# Side chains at the interface of a minibinder and a YfiR family protein

A tyrosine projects from one helix of the target, a YfiR family protein from Sphingomonadales, offering a binder both an aromatic ring and a hydrogen-bonding hydroxyl. Variants of a 63-residue minibinder were compared at the surface around it. All structures and binding effects came from computation rather than measurement.

Target: MACRTALTRLLAALLIAGAAAPAGAQLRDDRVTAGFLPKLAHYVEWPEGARPGAGEPMTLCVLGIDPFGPILEQAARRQAVLGHRLAVRHLQDAGRAEGCAMAYVQGSSGRTTAAMLAALKGKPVLTVTDARFGEVRGMVHFAVQNGRVGFHIDDQAAADAGLGISSRLLGIARSVRQRGP

Starting binder: MEIDNEKLPDEEKAKRELEVFKDFAKHDGPGDIDEYIDIIQFMSSPEPTKEMLEFYEELEKRK

Co-folded model of the target and the binder:
């Protein structure tokens, strides 16, 4: 009785911990990611024709699934980039993404995510993805490792879109795919 | 070519992180300090340096 009870509790504890950890870690990871995402704009340089006009906001788009809800809008309201307030737009796909300075992209599948990224290719839009929701990477790819939120940067993809990314931000990314000479 | 910053010494990673986090703090107001500290704690290297701890103390004074 006692030995089987102890073994059953250990197995049950592992199952409970596994289920609770993903749910608790996901909420915290969403909050940290949403808090950091608008700050990225301070480290990105857009080409002249892609910058907001006087009095216009800088637009942060969420394409497809929105894991952040109101947290992202609250975090964006606290930022002003180059004298422009940040505004959040929610779009179902890339078809109406003109005017996005940044785009968080999360499809219902890797294929849908890849399709939205492909539609943005070459446009001066900083694309952002999250490893928790698939392996397809935008220019900034958030990932959780050892309970800590970090990111990978595809600087070549940013260069192909005419974007500059500060060497200081590249220096704290977990990995960087370098732009060519 | 891919640069792997995870291979950097912890001291160098912490130095780079501190520079960026200090710069971000210029864009935040006093009302957001607790949330900002929470964000950088979950994004920084696991072992805070003396300089990072001093930065947290400075942020606490802005509240």
């Amino acid at each position: 009785m006692a030995c089987r009870t102890a073994l059953t509790r250990l197995l049950a504890a592992l199952l409970i911990a596994g289920a609770a950890a993903p749910a608790g870690a996901q909420l915290r990871d969403d909050r940290v990611t949403a808090g950091f995402l608008p700050k990225l704009a301070h480290y990105v340089e857009w080409p002249e024709g892609a910058r907001p006009g006087a009095g216009e906001p800088m637009t942060l788009c969420v394409l497809g699934i929105d894991p952040f809800g109101p947290i992202l809008e609250q975090a964006a309201r606290r930022q002003a980039v180059l004298g422009h307030r940040l505004a959040v737009r929610h779009l179902q796909d890339a078809g109406r993404a003109e005017g996005c300075a940044m785009a968080y992209v999360q499809g219902s599948s890797g294929r849908t995510t890849a399709a939205m990224l492909a539609a943005l290719k070459g446009k001066p839009v900083l694309t952002v993805t999250d490893a928790r929701f698939g392996e397809v990477r935008g220019m900034v790819h958030f990932a959780v490792q050892n309970g800590r939120v970090g990111f990978h940067i595809d600087d070549q993809a940013a260069a192909d879109a005419g974007l500059g990314i500060s060497s200081r931000l590249l220096g704290i990314a977990r990995s960087v795919r370098q732009r060519g000479p | 070519m891919e640069i792997d910053n995870e291979k950097l010494p912890d001291e160098e990673k912490a130095k780079r992180e501190l520079e960026v986090f200090k710069d971000f703090a210029k864009h935040d107001g006093p009302g957001d300090i607790d949330e900002y500290i929470d964000i950088i704690q979950f994004m920084s290297s696991p072992e805070p340096t003396k300089e990072m701890l001093e930065f947290y103390e400075e942020l606490e004074k802005r509240k």

The binder's first helix lay against this tyrosine, Tyr43. Its N-terminal segment ran alongside target residues 174 to 178, while its second helix and the following loop reached target Val32, Phe36 and Arg148. Each variant was made from the best design so far.

## The two binder helices

The Asp23Thr and Met43Val variant lost much of its predicted affinity. In the first helix, Asp23 had hydrogen-bonded to target Tyr43, which threonine did through its backbone. In the second, Met43 had rested against target Val32, Phe36 and Phe151, whereas valine lay by Gly147 and Arg148 in a shifted pose. Leaving that hydrophobic patch was plausibly costly, although the edits were not separated.

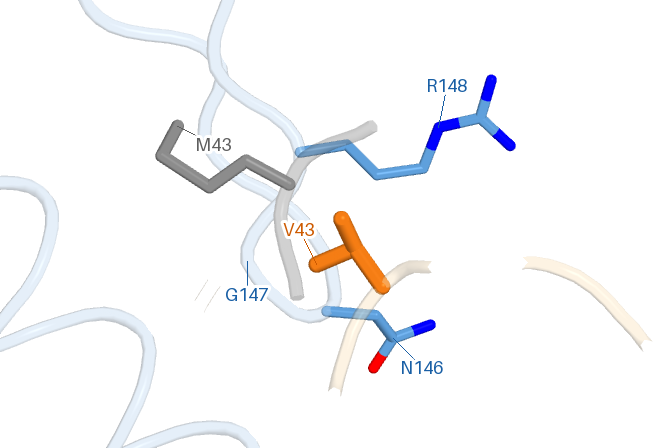
Met43Val (old side chain gray, new orange) near target Asn146, Gly147 and Arg148 (blue), with the old binder laid onto the new pose. Throughout, dashed lines are the polar contacts of just the one model drawn; the text goes by what most predictions agree on, which may be fewer bonds.

Introduced into the starting design, Glu19Asp and Asp23Phe produced a large loss in computed binding. In the first helix, Glu19 had only grazed target Arg168. The variant could not be placed reliably, so crowding of target Tyr43 by the new ring remained a conjecture.

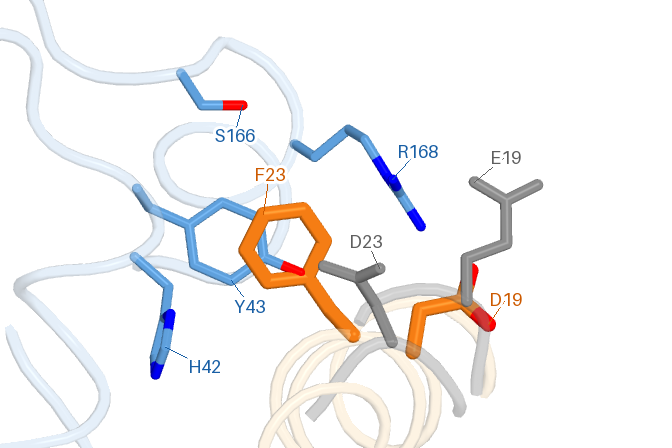
Asp23Phe and Glu19Asp, laid onto the earlier pose, near target His42, Tyr43 and Arg168.

Asp23Leu with Gln41Gly was predicted to bind far more loosely than the best design so far. Leucine touched target Tyr43, Arg168, Leu169 and Ile172, while glycine, in the second helix, lost a backbone hydrogen bond to target Arg148. The pose shifted and binder Asn5 lost its bonds to target Leu170 and Gly171, so the added nonpolar contact apparently did not compensate.

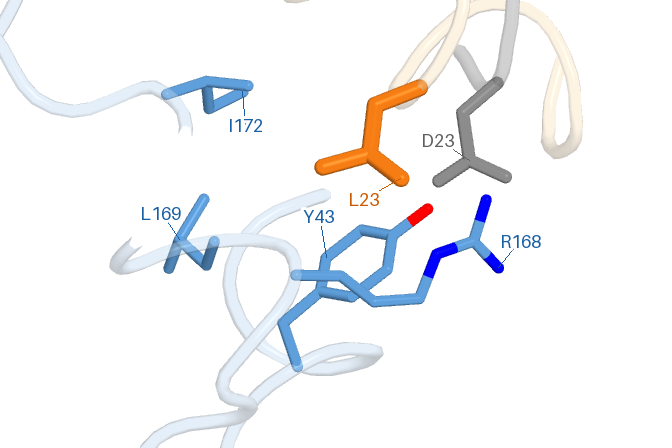
Asp23Leu among target Tyr43, Arg168, Leu169 and Ile172, with the old binder laid onto the new pose.

Phe24Tyr and Tyr36Phe seemed to hurt modelled binding severely. Binder residue 24 still met target Phe36, Lys39 and Tyr43, but binder residue 36 now scarcely reached that lysine. A hydroxyl may have been costly to bury at the first position or missed at the second.

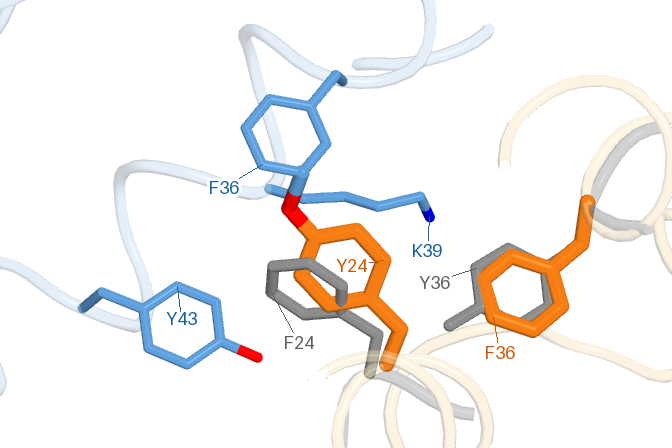
Phe24Tyr and Tyr36Phe beside target Phe36, Lys39 and Tyr43.

## The N-terminal segment and the end of the second helix

The Ile3Tyr and Asn5His variant showed a large drop in predicted affinity. Tyrosine preserved the strand's contacts with target Val176 and Gln178. In the adjoining loop, Asn5 had hydrogen-bonded to the backbone of target Leu170, Gly171 and Ala173, and histidine lost the Gly171 bond. A compact amide probably fitted this stretch better than a ring.

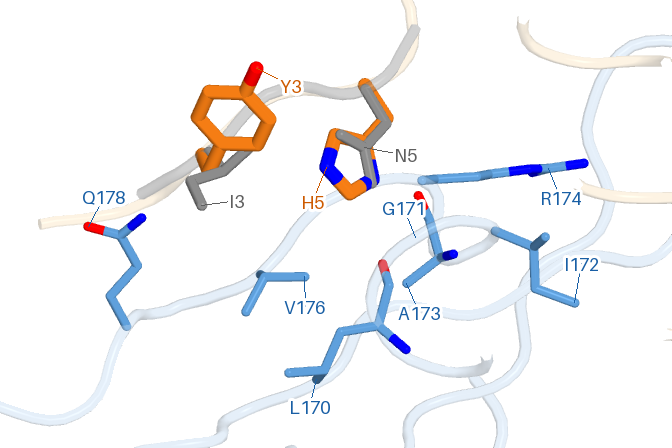
Asn5His and Ile3Tyr along target Leu170 to Arg174, Val176 and Gln178.

Introduced together, Phe42Gly and Pro46Val produced a gain in computed binding and were carried forward. Glycine gave up the ring's contacts with target Arg28 and Val32 but retained the backbone hydrogen bond to Val149. In the following loop, proline had leaned on target Arg148, whereas valine bonded to it through the backbone. A less constrained chain may have settled better against the target strand, but neither edit could be credited alone.

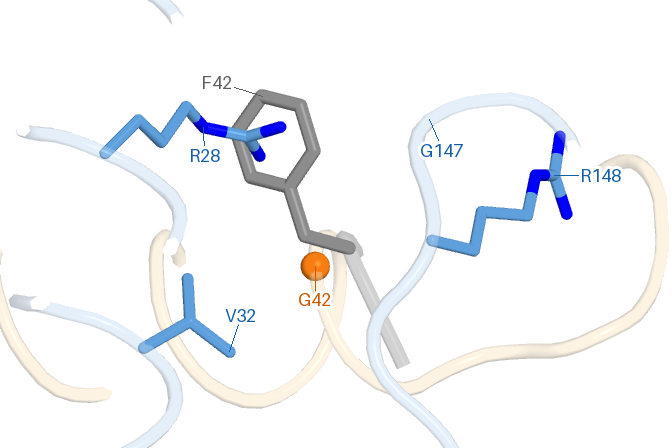
Phe42Gly near target Arg28, Val32, Gly147 and Arg148.

Glu2Leu with Val46Trp was predicted to be looser than this new best design. Leucine stayed against target Ser175 but could not replace the glutamate's hydrogen bond, and tryptophan lost the backbone bond to target Arg148. Either missing polar contact could have accounted for the decline.

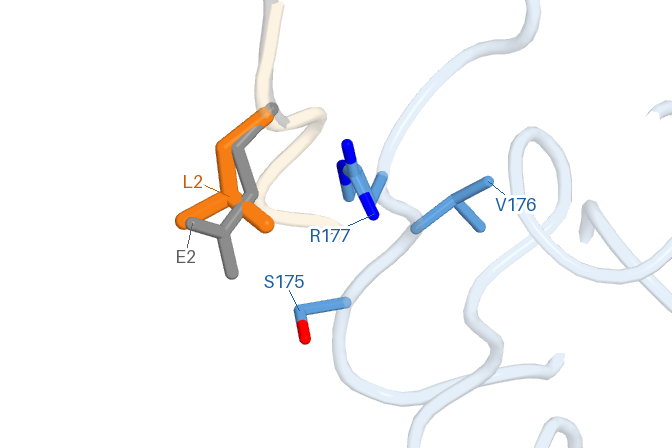
Glu2Leu beside target Ser175, Val176 and Arg177.

Glu6Ser and Asp23Gly seemed not to matter for modelled binding and were not retained. Serine kept the loop's backbone bond to target Arg174. Glycine surrendered a hydrogen bond to target Tyr43 and a salt bridge to Arg168, while binder Val20 gained contact with the tyrosine. Aspartate thus appeared dispensable, suggesting that the earlier losses reflected bulky or branched replacements, or their partner edits.

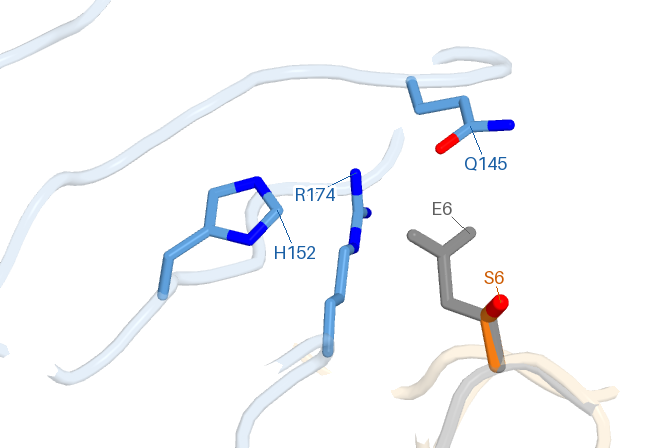
Glu6Ser near target Gln145, His152 and Arg174.

The Ile3Leu and Asn5Thr variant lost predicted affinity. Leucine reproduced the strand contacts of isoleucine, but threonine bonded to the backbone of target Ala173 and Arg174, leaving Leu170 and Gly171. As with histidine, the loss suggested that asparagine's reach and geometry mattered.

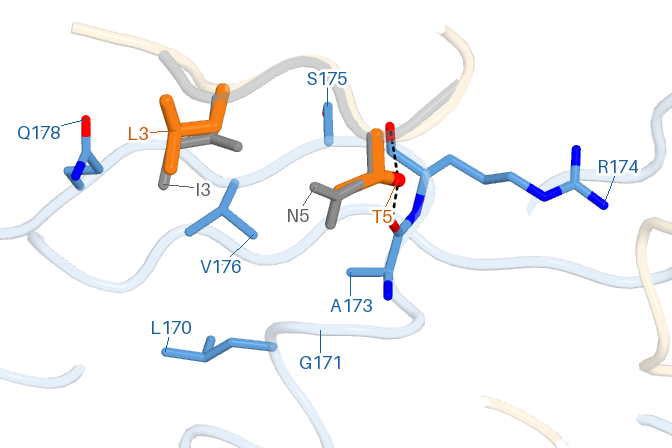
Asn5Thr and Ile3Leu near target Leu170, Gly171, Ala173, Arg174 and Val176.

Introduced into the best design so far, Met1Ser and Glu17Asp produced no net change in computed binding and were set aside. Serine added a hydrogen bond to target Gln178, while the shorter aspartate in the first helix largely withdrew from target Ile172. These effects were presumably small or offsetting.

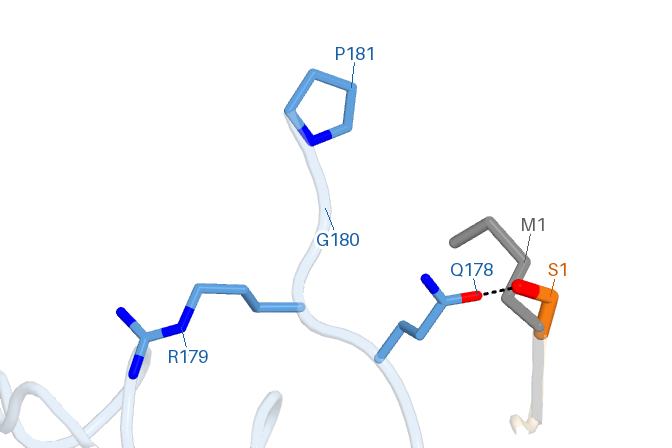
Met1Ser beside target Gln178 to Pro181.

## The helical faces and their charged margins

Val20Lys with His27Asn was predicted to be far looser, and no dependable pose emerged. Along the first helix, Val20 had nestled against target Arg168 and Ile172, and His27 against target His42. A positive charge between an arginine and a hydrophobic side chain was a likely liability, although losing the histidine may have contributed.

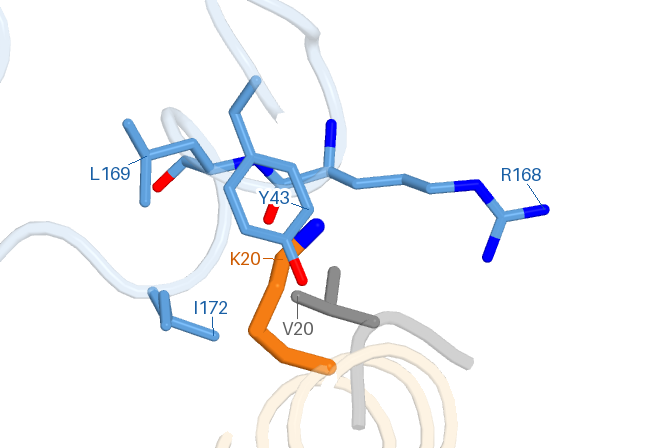
Val20Lys near target Tyr43, Arg168, Leu169 and Ile172.

Met43Ile and Glu47Tyr appeared to make no difference to modelled binding and were not kept. Isoleucine lost target Phe151 but, unlike the earlier valine, remained on Val32 and Phe36, which may have sufficed. Tyrosine removed the loop's salt bridge to target Arg148 without evident net cost.

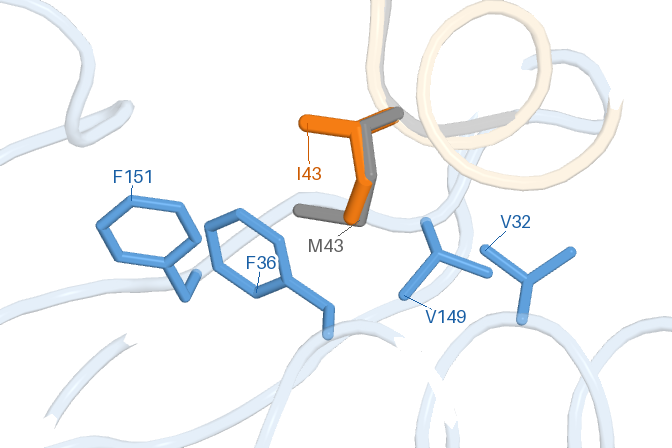
Met43Ile against target Val32, Phe36, Val149 and Phe151.

The Arg16Ser and Asp23Thr variant had lower predicted affinity. Arg16 had stretched from the first helix to hydrogen-bond with the backbone of target Gly171, which serine hardly reached. Threonine kept a bond to target Tyr43 but lacked the Arg168 salt bridge. Since the Asp23Gly variant had tolerated losing that bridge, the missing arginine or threonine's branching seemed likelier causes.

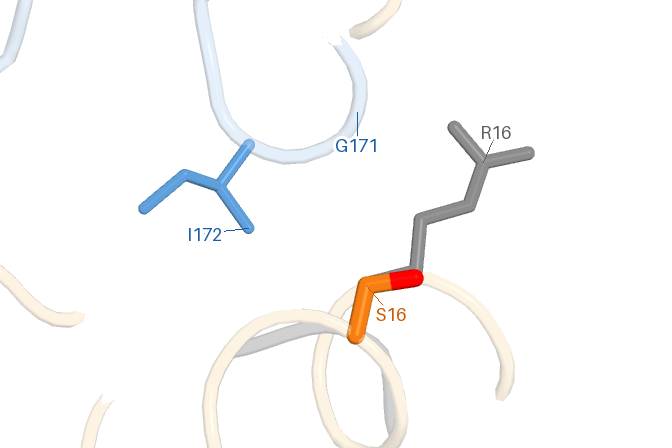
Arg16Ser beside target Gly171 and Ile172.

Added to the best design so far, Asp28Val and Asp38Glu produced a gain in computed binding and were carried forward. Valine, in the loop between the helices, gave up a salt bridge to target Lys39 and a hydrogen bond to Gln79. In the second helix, aspartate had paired with target Arg28 and Arg31, glutamate with Arg31 alone. These losses did not explain the gain, though new contacts of binder Phe24 with target His42, and binder Ile39 with target Phe36, hinted at better seating.

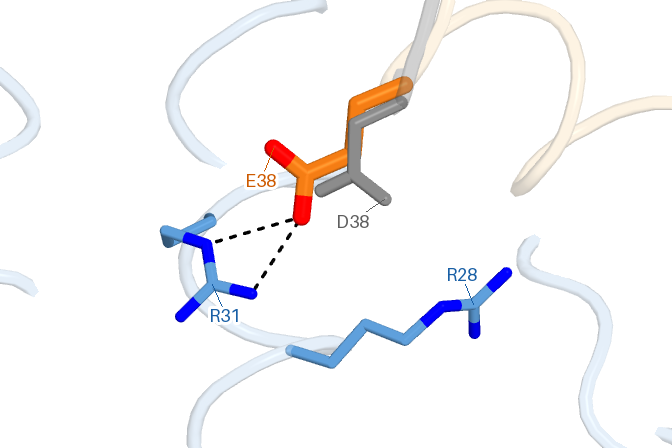
Asp38Glu near target Arg28 and Arg31.

Glu6Asn with Ile39Lys was expected to bind far more loosely than the updated design. Asparagine preserved the contacts with target Gln145 and Arg174. Lysine lost isoleucine's contact with target Phe36 and brought its charge near Arg78, making repulsion and poorer hydrophobic packing the probable causes.

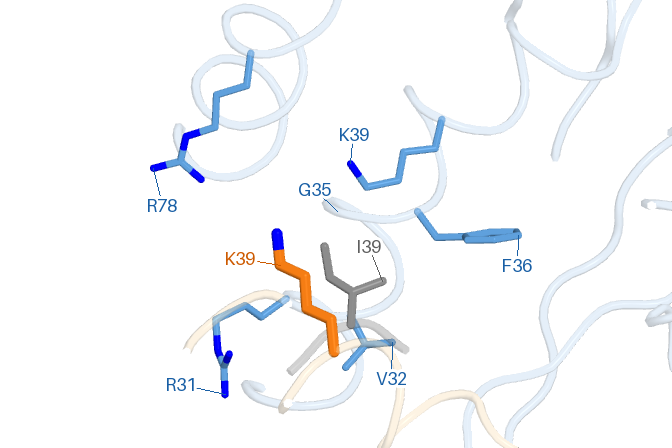
Ile39Lys among target Gly35, Phe36, Lys39 and Arg78.

Met1Ala and Glu38Thr seemed neutral for modelled binding and were not adopted. Alanine kept the backbone bond to target Gln178, and binder Ile3 gained packing against target Val176. Threonine lost the salt bridge to target Arg31, suggesting that this pairing was not essential.

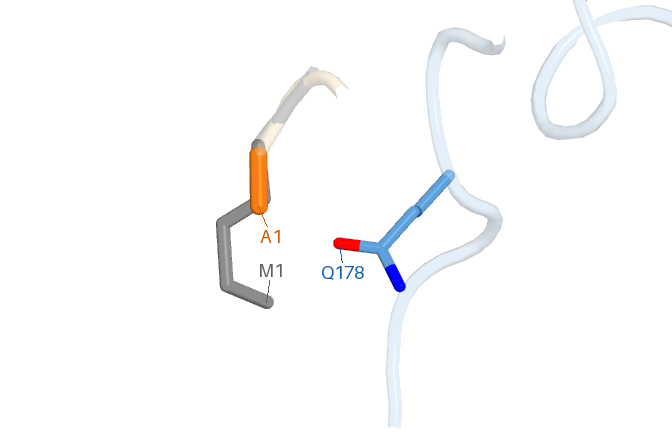
Met1Ala beside target Gln178.

## The interface as a whole

The best design overall carried Asp28Val, Asp38Glu, Phe42Gly and Pro46Val. It had a confidently modelled interface and was predicted to bind far better than the start.

Final binder: MEIDNEKLPDEEKAKRELEVFKDFAKHVGPGDIDEYIEIIQGMSSVEPTKEMLEFYEELEKRK

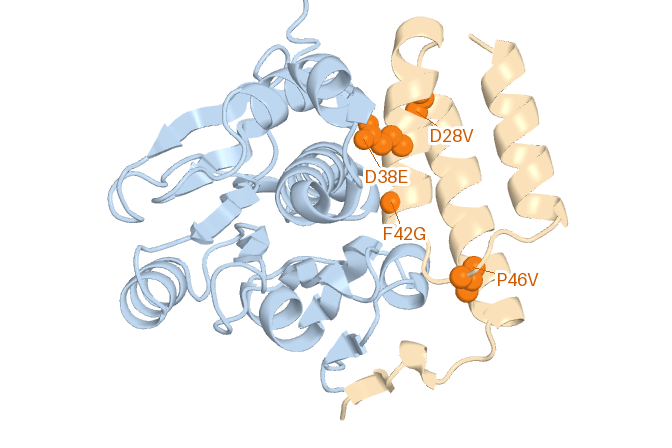
The final complex, with the target pale blue, the binder pale orange and side chains that differ from the start as orange spheres.

Although paired edits left individual roles uncertain, the predictions favored a binder that gripped the target backbone around Gly171 with Asn5 and probably Arg16. They favored a nonpolar face of Val20, Phe24, Ile39 and methionine or isoleucine at 43, with Tyr36 beside target Lys39. Gly42 with Val46, and Val28 with Glu38, were preferred as pairs, and Glu2 may have helped, while binder positions 1, 6, 17, 38 and 47 tolerated change. The predictions disfavored bulky or branched replacements at binder position 23, substitutes for Asn5, and lysine at 20 or 39, where the target's hydrophobic surface bordered its arginines.